# Tuning a minibinder against a ChrR-like cupin

The target is a ChrR-like cupin domain-containing protein from Agaricomycotina, possibly a single domain of it.

Target sequence: MPKPQTEFQDSAAIPAAYITPADPASTGHTTIRVLSRDPETGDQTAILHHPPGAEWGEAGGVTHVYYEECVILKGRIYDKSLGKWFGPGNFCCRNPGMVHGPYMSDEKEGCEEIAYIRYPPKA

Starting minibinder: SAREERERELLREINKLQREFQRVYRNPTGDVIKQVKELLKKAEKLAKDVEDFPRLQAGALIVLTDIEVFLDELEN

Co-folded model of the target and the binder:
């Protein structure tokens, strides 16, 4: 089945969930608001929020089994392997298995990004 | 509270499973299919255990889906 159809709605009304190691009482955790999800494939469109001064990714970075495209909406992200900050309008496109990061977010604004996640098709 | 303690425990278990899967995915060694099947059992249990914890459901579902997709690739 494809993603459920929806009309315009405010993404801020969607409850955030945790997606990185966190104590639920902590203020330093990345959260996800899932805007849409295909229940058969797991494909998603989601907004990720990295709080001010967050750091994430292990030494050596992060990998995913899915295709990922992202656009930065607010704040900025520092990519420790690239040695650069990236602000709003910057984008990326990653194939499965690409090692990336680790990251920091802006100390004042954090970083918010929209992500498009697509899983490889089942055999 | 007991509910808050349970939520923290489940979050730690999800994060541990994510790290375990990352290690296997990034550097697969030995009987990878067996290892991933063991991780899948843990992910399936966590997805069920978080049914009453809305803040944990998306994370548990992502790790479950990641493991399912990788196992399918290994077996096909």
């Amino acid at each position: 089945m494809p993603k459920p159809q929806t009309e315009f709605q405010d993404s801020a009304a969607i409850p955030a969930a945790y997606i990185t190691p966190a104590d639920p009482a902590s203020t330093g955790h990345t959260t996800i608001r899932v805007l849409s999800r295909d229940p058969e494939t797991g494909d998603q469109t989601a907004i990720l929020h990295h709080p001010p001064g967050a750091e994430w990714g292990e030494a050596g970075g992060v990998t995913h089994v899915y295709y990922e495209e992202c656009v930065i909406l607010k704040g900025r992200i520092y990519d420790k392997s690239l040695g650069k900050w990236f602000g709003p309008g910057n984008f990326c496109c990653r194939n499965p298995g690409m090692v990336h990061g680790p990251y920091m977010s802006d100390e004042k604004e954090g970083c918010e990004e929209i992500a498009y996640i697509r899983y490889p098709p089942k055999a | 509270s007991a509910r808050e303690e349970r939520e923290r425990e489940l979050l730690r278990e999800i994060n541990k499973l994510q790290r375990e899967f990352q290690r296997v995915y990034r550097n697969p060694t030995g009987d990878v299919i067996k290892q991933v099947k063991e991780l899948l059992k843990k992910a399936e249990k966590l997805a069920k255990d978080v049914e009453d914890f809305p803040r944990l459901q998306a994370g548990a579902l992502i790790v479950l889906t990641d493991i399912e997709v990788f196992l399918d690739e290994l077996e096909n």

All structures and binding changes here are computed rather than measured, and reflect how a prediction model rates each variant's interface.

## R26V/D66L/N76K

What happens when the binder takes R26V, D66L and N76K together? The design is strongly disfavored by the calculation. R26, in the first helix, hydrogen-bonds to the backbone of target G60 and G61. In the third helix, D66 hydrogen-bonds to target Y119, while the terminal N76 rests against target A123. Valine and leucine cannot make those side-chain bonds, but the variant has no reliable predicted placement, and no single change can be blamed.

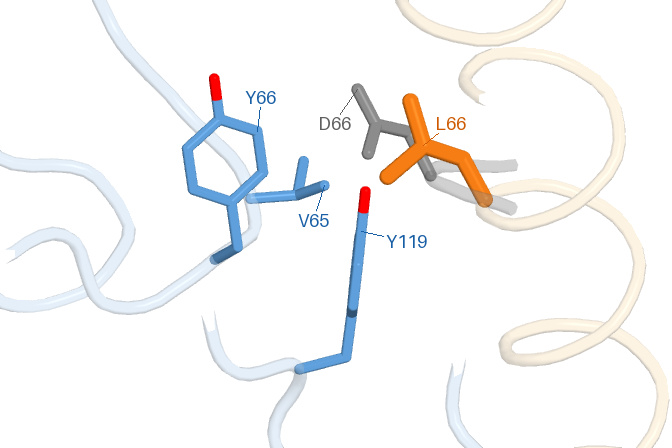
D66L near target V65, Y66 and Y119, with the old side chain gray, the new one orange and target residues blue. Throughout, dashed lines are the polar contacts of just the one model drawn; some don't hold up in repeat predictions, and the text doesn't count them.

## R26Y

How does R26Y do alone? The calculation disfavors it. Tyrosine lies against target T63 and V99 but gives up arginine's bonds to the G60 and G61 backbone, and binder Q22 loses a bond to target T63. A rigid ring is probably less able to reach this glycine loop than a flexible polar chain.

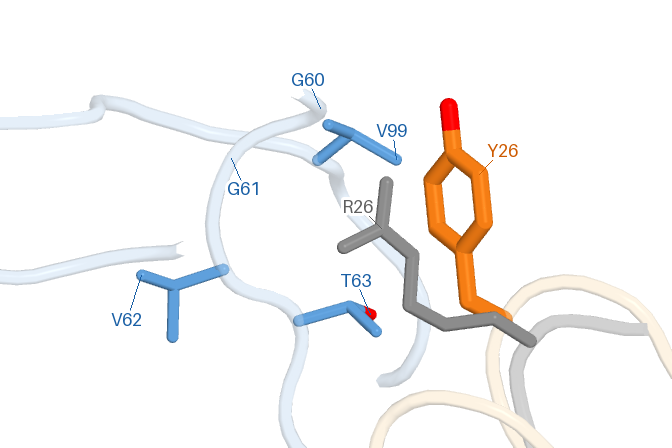
R26Y beside target G60, G61, V62, T63 and V99.

## E7L/L61D/T65M

Do E7L, L61D and T65M shift the prediction? The calculation is essentially indifferent. Binder position 7 leaves target P24 and only grazes Y18. In the third helix, D61 forms a salt bridge with target R37, while M65 trades threonine's hydrogen bond to that arginine for contact with target T41 and G42. Gains and losses may cancel, and the starting design remains the running best.

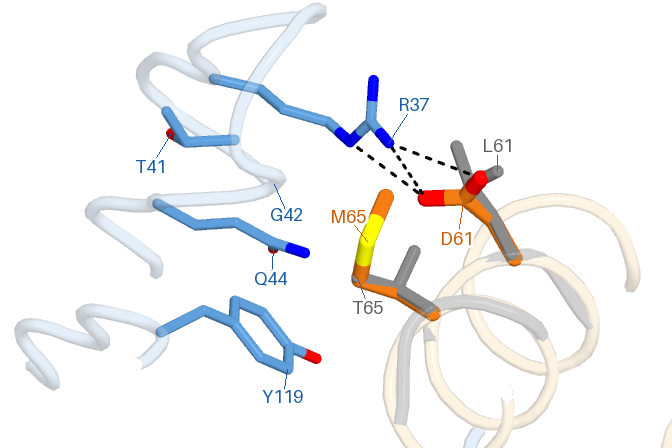
T65M and L61D with target R37, T41, G42, Q44 and Y119.

## Q22G/Y25G

What follows from Q22G/Y25G in the first helix? This pair is heavily disfavored. Binder Q22 hydrogen-bonds to target T63, and Y25 covers target T63, H64, V65 and G97. Neither glycine keeps a steady contact, the binder shifts, and its F21 and R26 lose interactions too. The pair probably anchors this end of the helix, although glycine may also destabilize the helix itself.

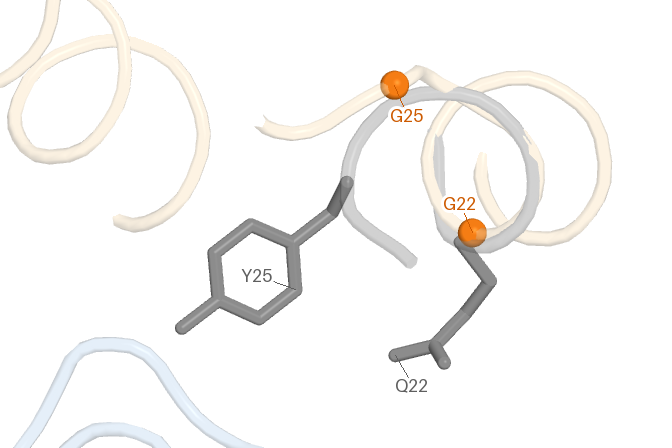
Y25G and Q22G, with the old binder laid onto the new pose and no target residue close enough to draw.

## N15Y

How does the first helix take N15Y? The change is favored by the calculation and becomes the running best. Asparagine touches only target P21. Tyrosine lies against target T20, P21 and H29, hydrogen-bonding to H29 and the T20 backbone, and binder Q18 gains a bond to the backbone of target I19. A broad ring with a polar tip seems well matched to this patch.

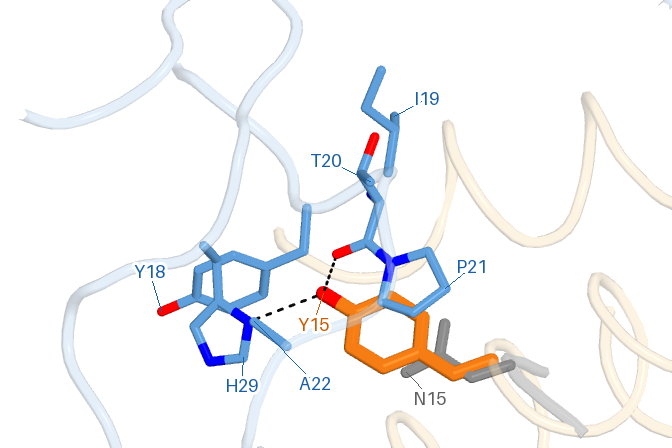
N15Y among target Y18, I19, T20, P21, A22 and H29.

## D66W

What does D66W do to the running best? It comes out disfavored. Tryptophan still contacts target V65, Y66 and Y119, but aspartate's hydrogen bond to Y119 disappears, as does a bond from binder Q22 to target T63. Extra nonpolar surface apparently cannot replace a small hydrogen-bond acceptor here.

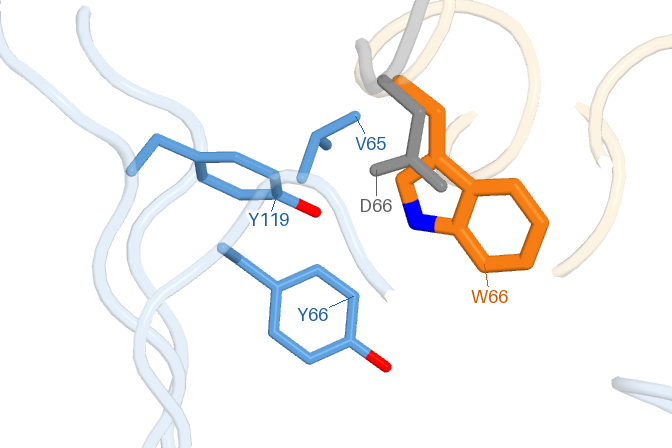
D66W next to target V65, Y66 and Y119.

## Y25F/R26K

And Y25F paired with R26K? The calculation has no real preference, so neither is kept. Binder F25 stays against target T63, H64 and V65 without tyrosine's bonds to the H64 and G97 backbone. K26 keeps the bond to target G61 but not G60. The ring and the remaining loop bond may be enough.

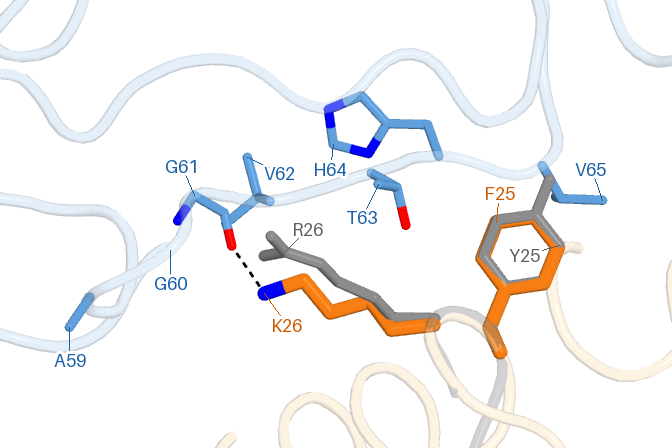
Y25F and R26K along target A59 through V65.

## V69T/E73M

Where do V69T and E73M, late in the third helix, leave the design? The calculation favors them, and both join the running best. T69 touches the same target residues as valine: V65, Y119 and P120. Binder E73 has no lasting contact, whereas methionine reaches target V65 and P120. Elsewhere, binder Y15 and T65 lose bonds to target T20 and R37, respectively. The added nonpolar contact may help, but the two changes share the result.

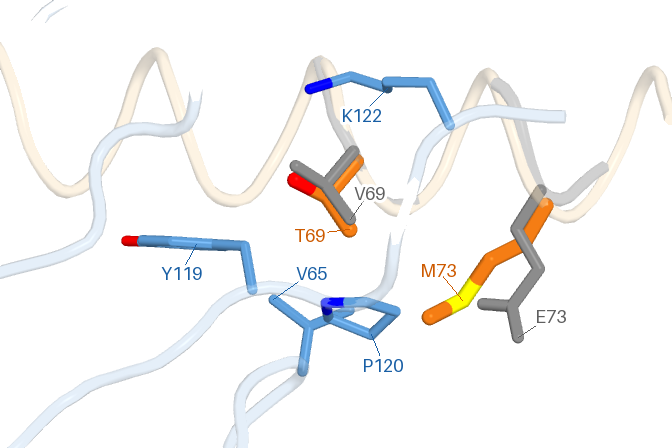
V69T and E73M near target V65, Y119, P120 and K122.

## R26K

Does R26K matter by itself? It is neither favored nor disfavored, and arginine stays. Lysine again bonds to the backbone of target G61 and lies against T63, suggesting that arginine's additional bond to G60 is dispensable.

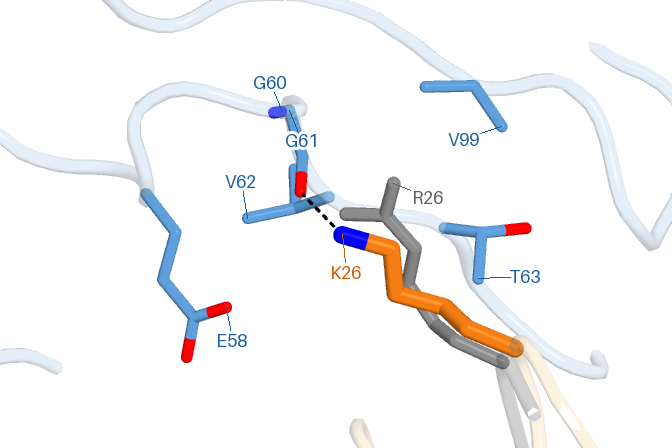
R26K with target E58, G60, G61, V62, T63 and V99.

## G59A/I62M/T65N

What comes of G59A, I62M and T65N along the third helix? The trio is favored by the calculation and carried forward. Where glycine only brushes target Y18, alanine meets I19. Binder position 62 moves from polar target Q44 to I19, Y66 and I117, a better chemical match for a greasy side chain. N65 keeps contact with target Y119 and adds hydrogen bonds to K122 and the T41 backbone.

Binder Y15 also regains its bond to target T20, while L61 draws away from target R37. Any of the three changes could contribute, and alanine may additionally steady the helix.

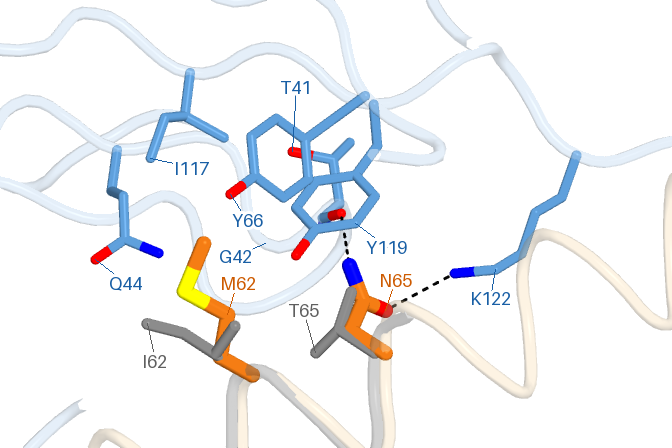
I62M and T65N with target T41, G42, Q44, Y66, I117, Y119 and K122.

## Y15Q/Q22H/D72T

How do Y15Q, Q22H and D72T fare together? The calculation disfavors the set. Binder Q15 touches target P21 and bonds to the A22 backbone, but abandons T20, S26 and H29. H22 preserves the bond to the backbone of target T63, while T72 loses aspartate's bond to target A123. Removing the tyrosine is a plausible cause, though it is not isolated here.

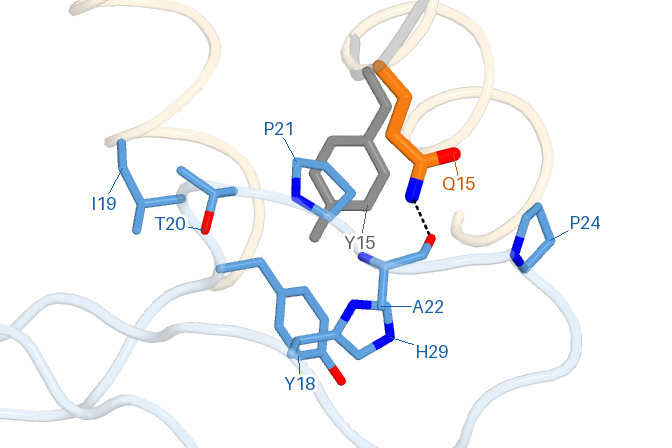
Y15Q beside target Y18, I19, T20, P21, A22, P24 and H29.

## Y25E

What is the effect of Y25E? Glutamate is disfavored. It only skims target T63, H64 and V65, which tyrosine covers, and the bonds to the H64 and G97 backbone vanish. Binder Q22 also lets go of target T63, and M62 of target I117. A charged, flexible chain seems a poor substitute for a flat ring on this loop.

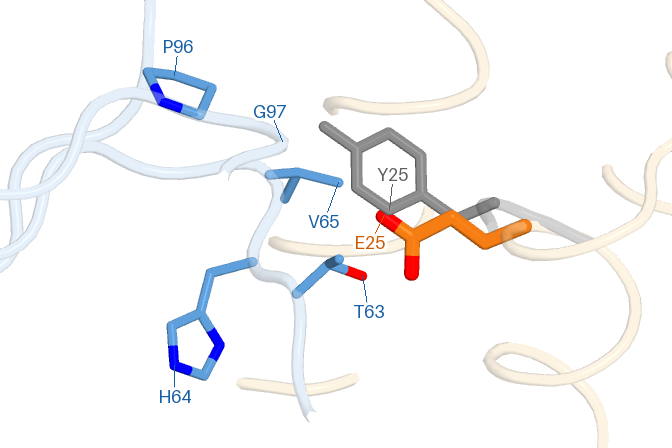
Y25E facing target T63, H64, V65, P96 and G97.

## L11M/E68Q

What about L11M with E68Q? The design is disfavored by the calculation. Binder M11 keeps leucine's contact with target Y18 and adds H29, while position 68 hardly reaches target K122 before or after. These contacts do not explain the decline. Indirect effects might, since binder Y15 loses its bond to target T20 and M62 slips from target I117 toward Q44.

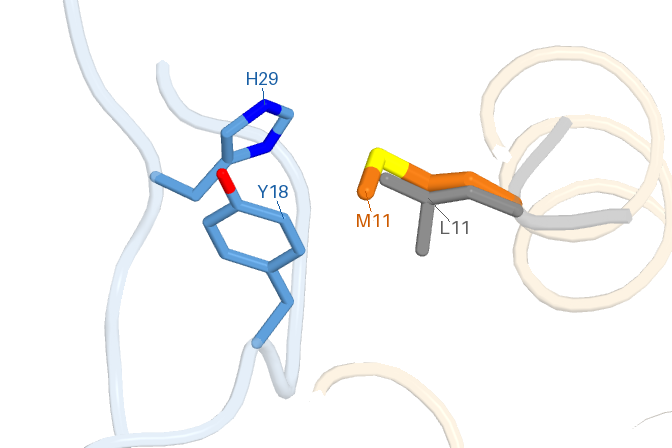
L11M with target Y18 and H29.

## L11F/Y15Q/N65T

How is L11F/Y15Q/N65T received? The calculation disfavors this combination. Binder F11 spans target Y18 and H29, but Q15 retains only P21 from tyrosine's patch. T65 exchanges asparagine's bonds to target T41 and K122 for one to R37, and binder M62 loses target I117. Undoing parts of earlier gains probably costs more than the new ring supplies.

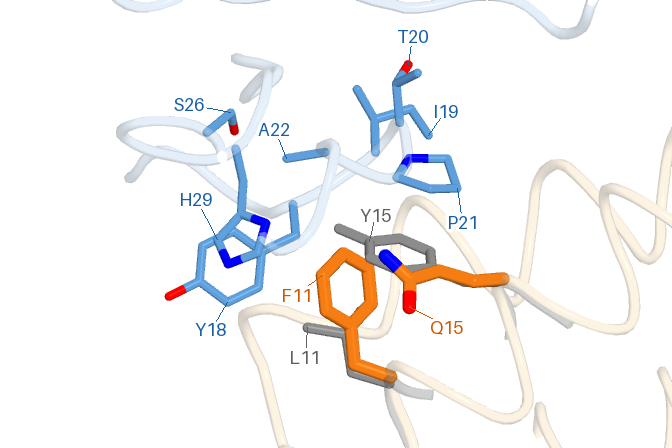
Y15Q and L11F near target Y18, I19, T20, P21, A22, S26 and H29.

## Y25F

What does Y25F do on its own? The prediction is effectively unchanged, and tyrosine stays. Phenylalanine covers the same target residues, T63, H64, V65 and G97, without the backbone hydrogen bonds. Set beside the glutamate result, this suggests that the ring matters more than its hydroxyl.

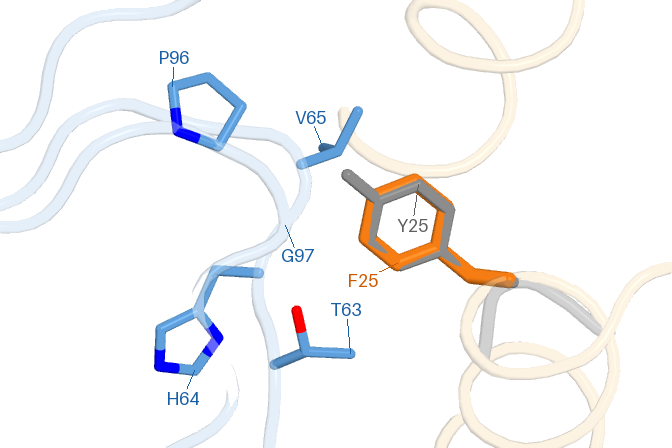
Y25F against target T63, H64, V65, P96 and G97.

## L61I/D72F

Do L61I and D72F make a difference? The calculation treats the pair as neutral, and it is not kept. Either side chain at binder position 61 merely grazes target R37. F72 spreads over target P121, K122 and A123 but drops aspartate's bond to the A123 backbone, and binder N76 loses that residue too. Broader contact may offset these losses.

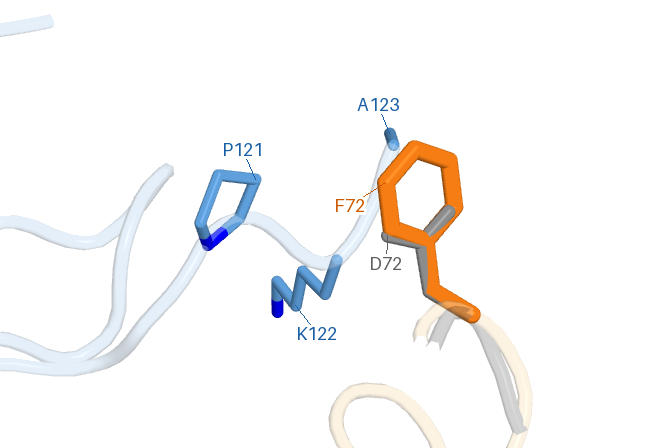
D72F alongside target P121, K122 and A123.

## M73Q

How does the design respond to M73Q? It is neither favored nor disfavored, so methionine remains. Glutamine only brushes target P120, where methionine makes fuller contact. That contact therefore seems to count for little, and the earlier V69T/E73M gain may owe something to threonine or to removing glutamate's charge.

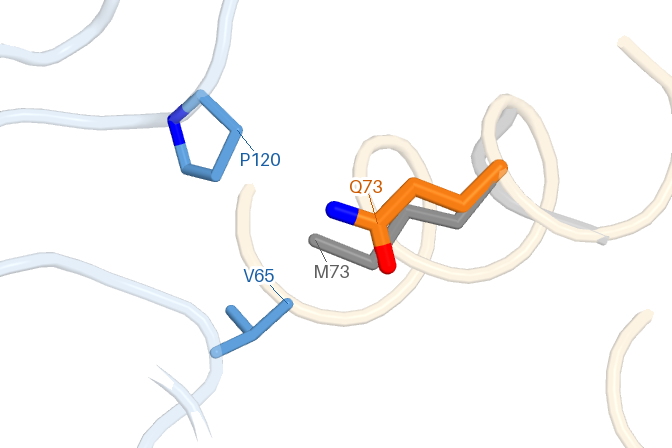
M73Q near target V65 and P120.

## R26Q

What happens with R26Q? The calculation rates it level with the running best, which stands. Glutamine bonds to the backbone of target G61 and rests against T63, while binder Q22 gains a bond to the same threonine. Positive charge appears unnecessary at binder position 26 as long as the side chain can bond to the loop.

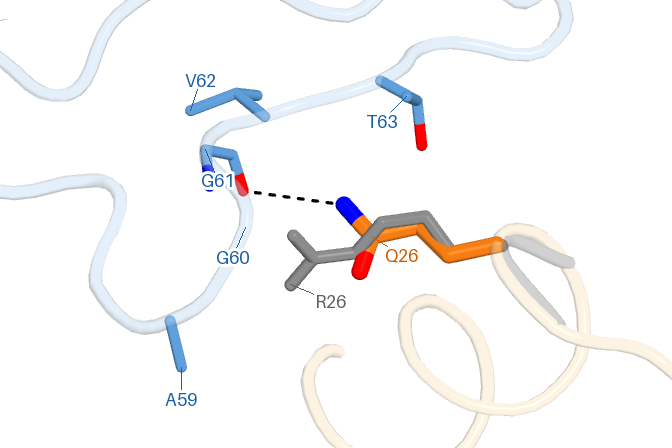
R26Q beside target A59, G60, G61, V62 and T63.

## The final design

The best design overall combines N15Y, G59A, I62M, T65N, V69T and E73M. The calculation strongly favors it over the start, and its interface is predicted with confidence.

Final sequence: SAREERERELLREIYKLQREFQRVYRNPTGDVIKQVKELLKKAEKLAKDVEDFPRLQAAALMVLNDIETFLDMLEN

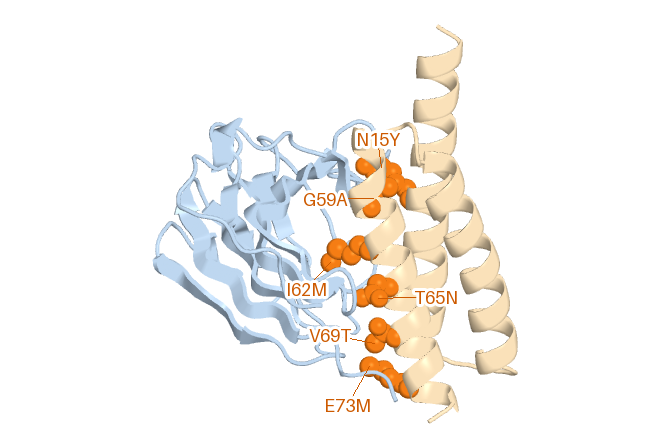
The whole final complex, with the target pale blue, the binder pale orange and side chains that differ from the start as orange spheres.

## What this target wants

On the binder's first helix, the predictions favor aromatic rings at positions 15 and 25. Tyrosine at 15 covers target T20, P21 and H29, and either tyrosine or phenylalanine at 25 suits the target's T63 to V65 loop. Position 26 does best with a flexible hydrogen-bond donor for target G61, whether arginine, lysine or glutamine. Binder Q22 supports this region by bonding to target T63.

On the third helix, they favor aspartate at 66, bonded to target Y119. They also favor, as a group, alanine at 59, methionine at 62 against target I19, Y66 and I117, and asparagine at 65 reaching target T41 and K122. Threonine at 69 and methionine at 73 are favored together, with glutamine an equal option at 73. Binder R55 bonds to target Y18 but was never varied, while positions 61 and 72 appear tolerant.

The calculation argues against glycines at binder positions 22 and 25 together, glutamate at 25, tyrosine at 26 and tryptophan at 66. Designs that replace L11 or Y15 are also disfavored, though always in company with other changes. Added bulk alone is no dependable route to better predicted binding.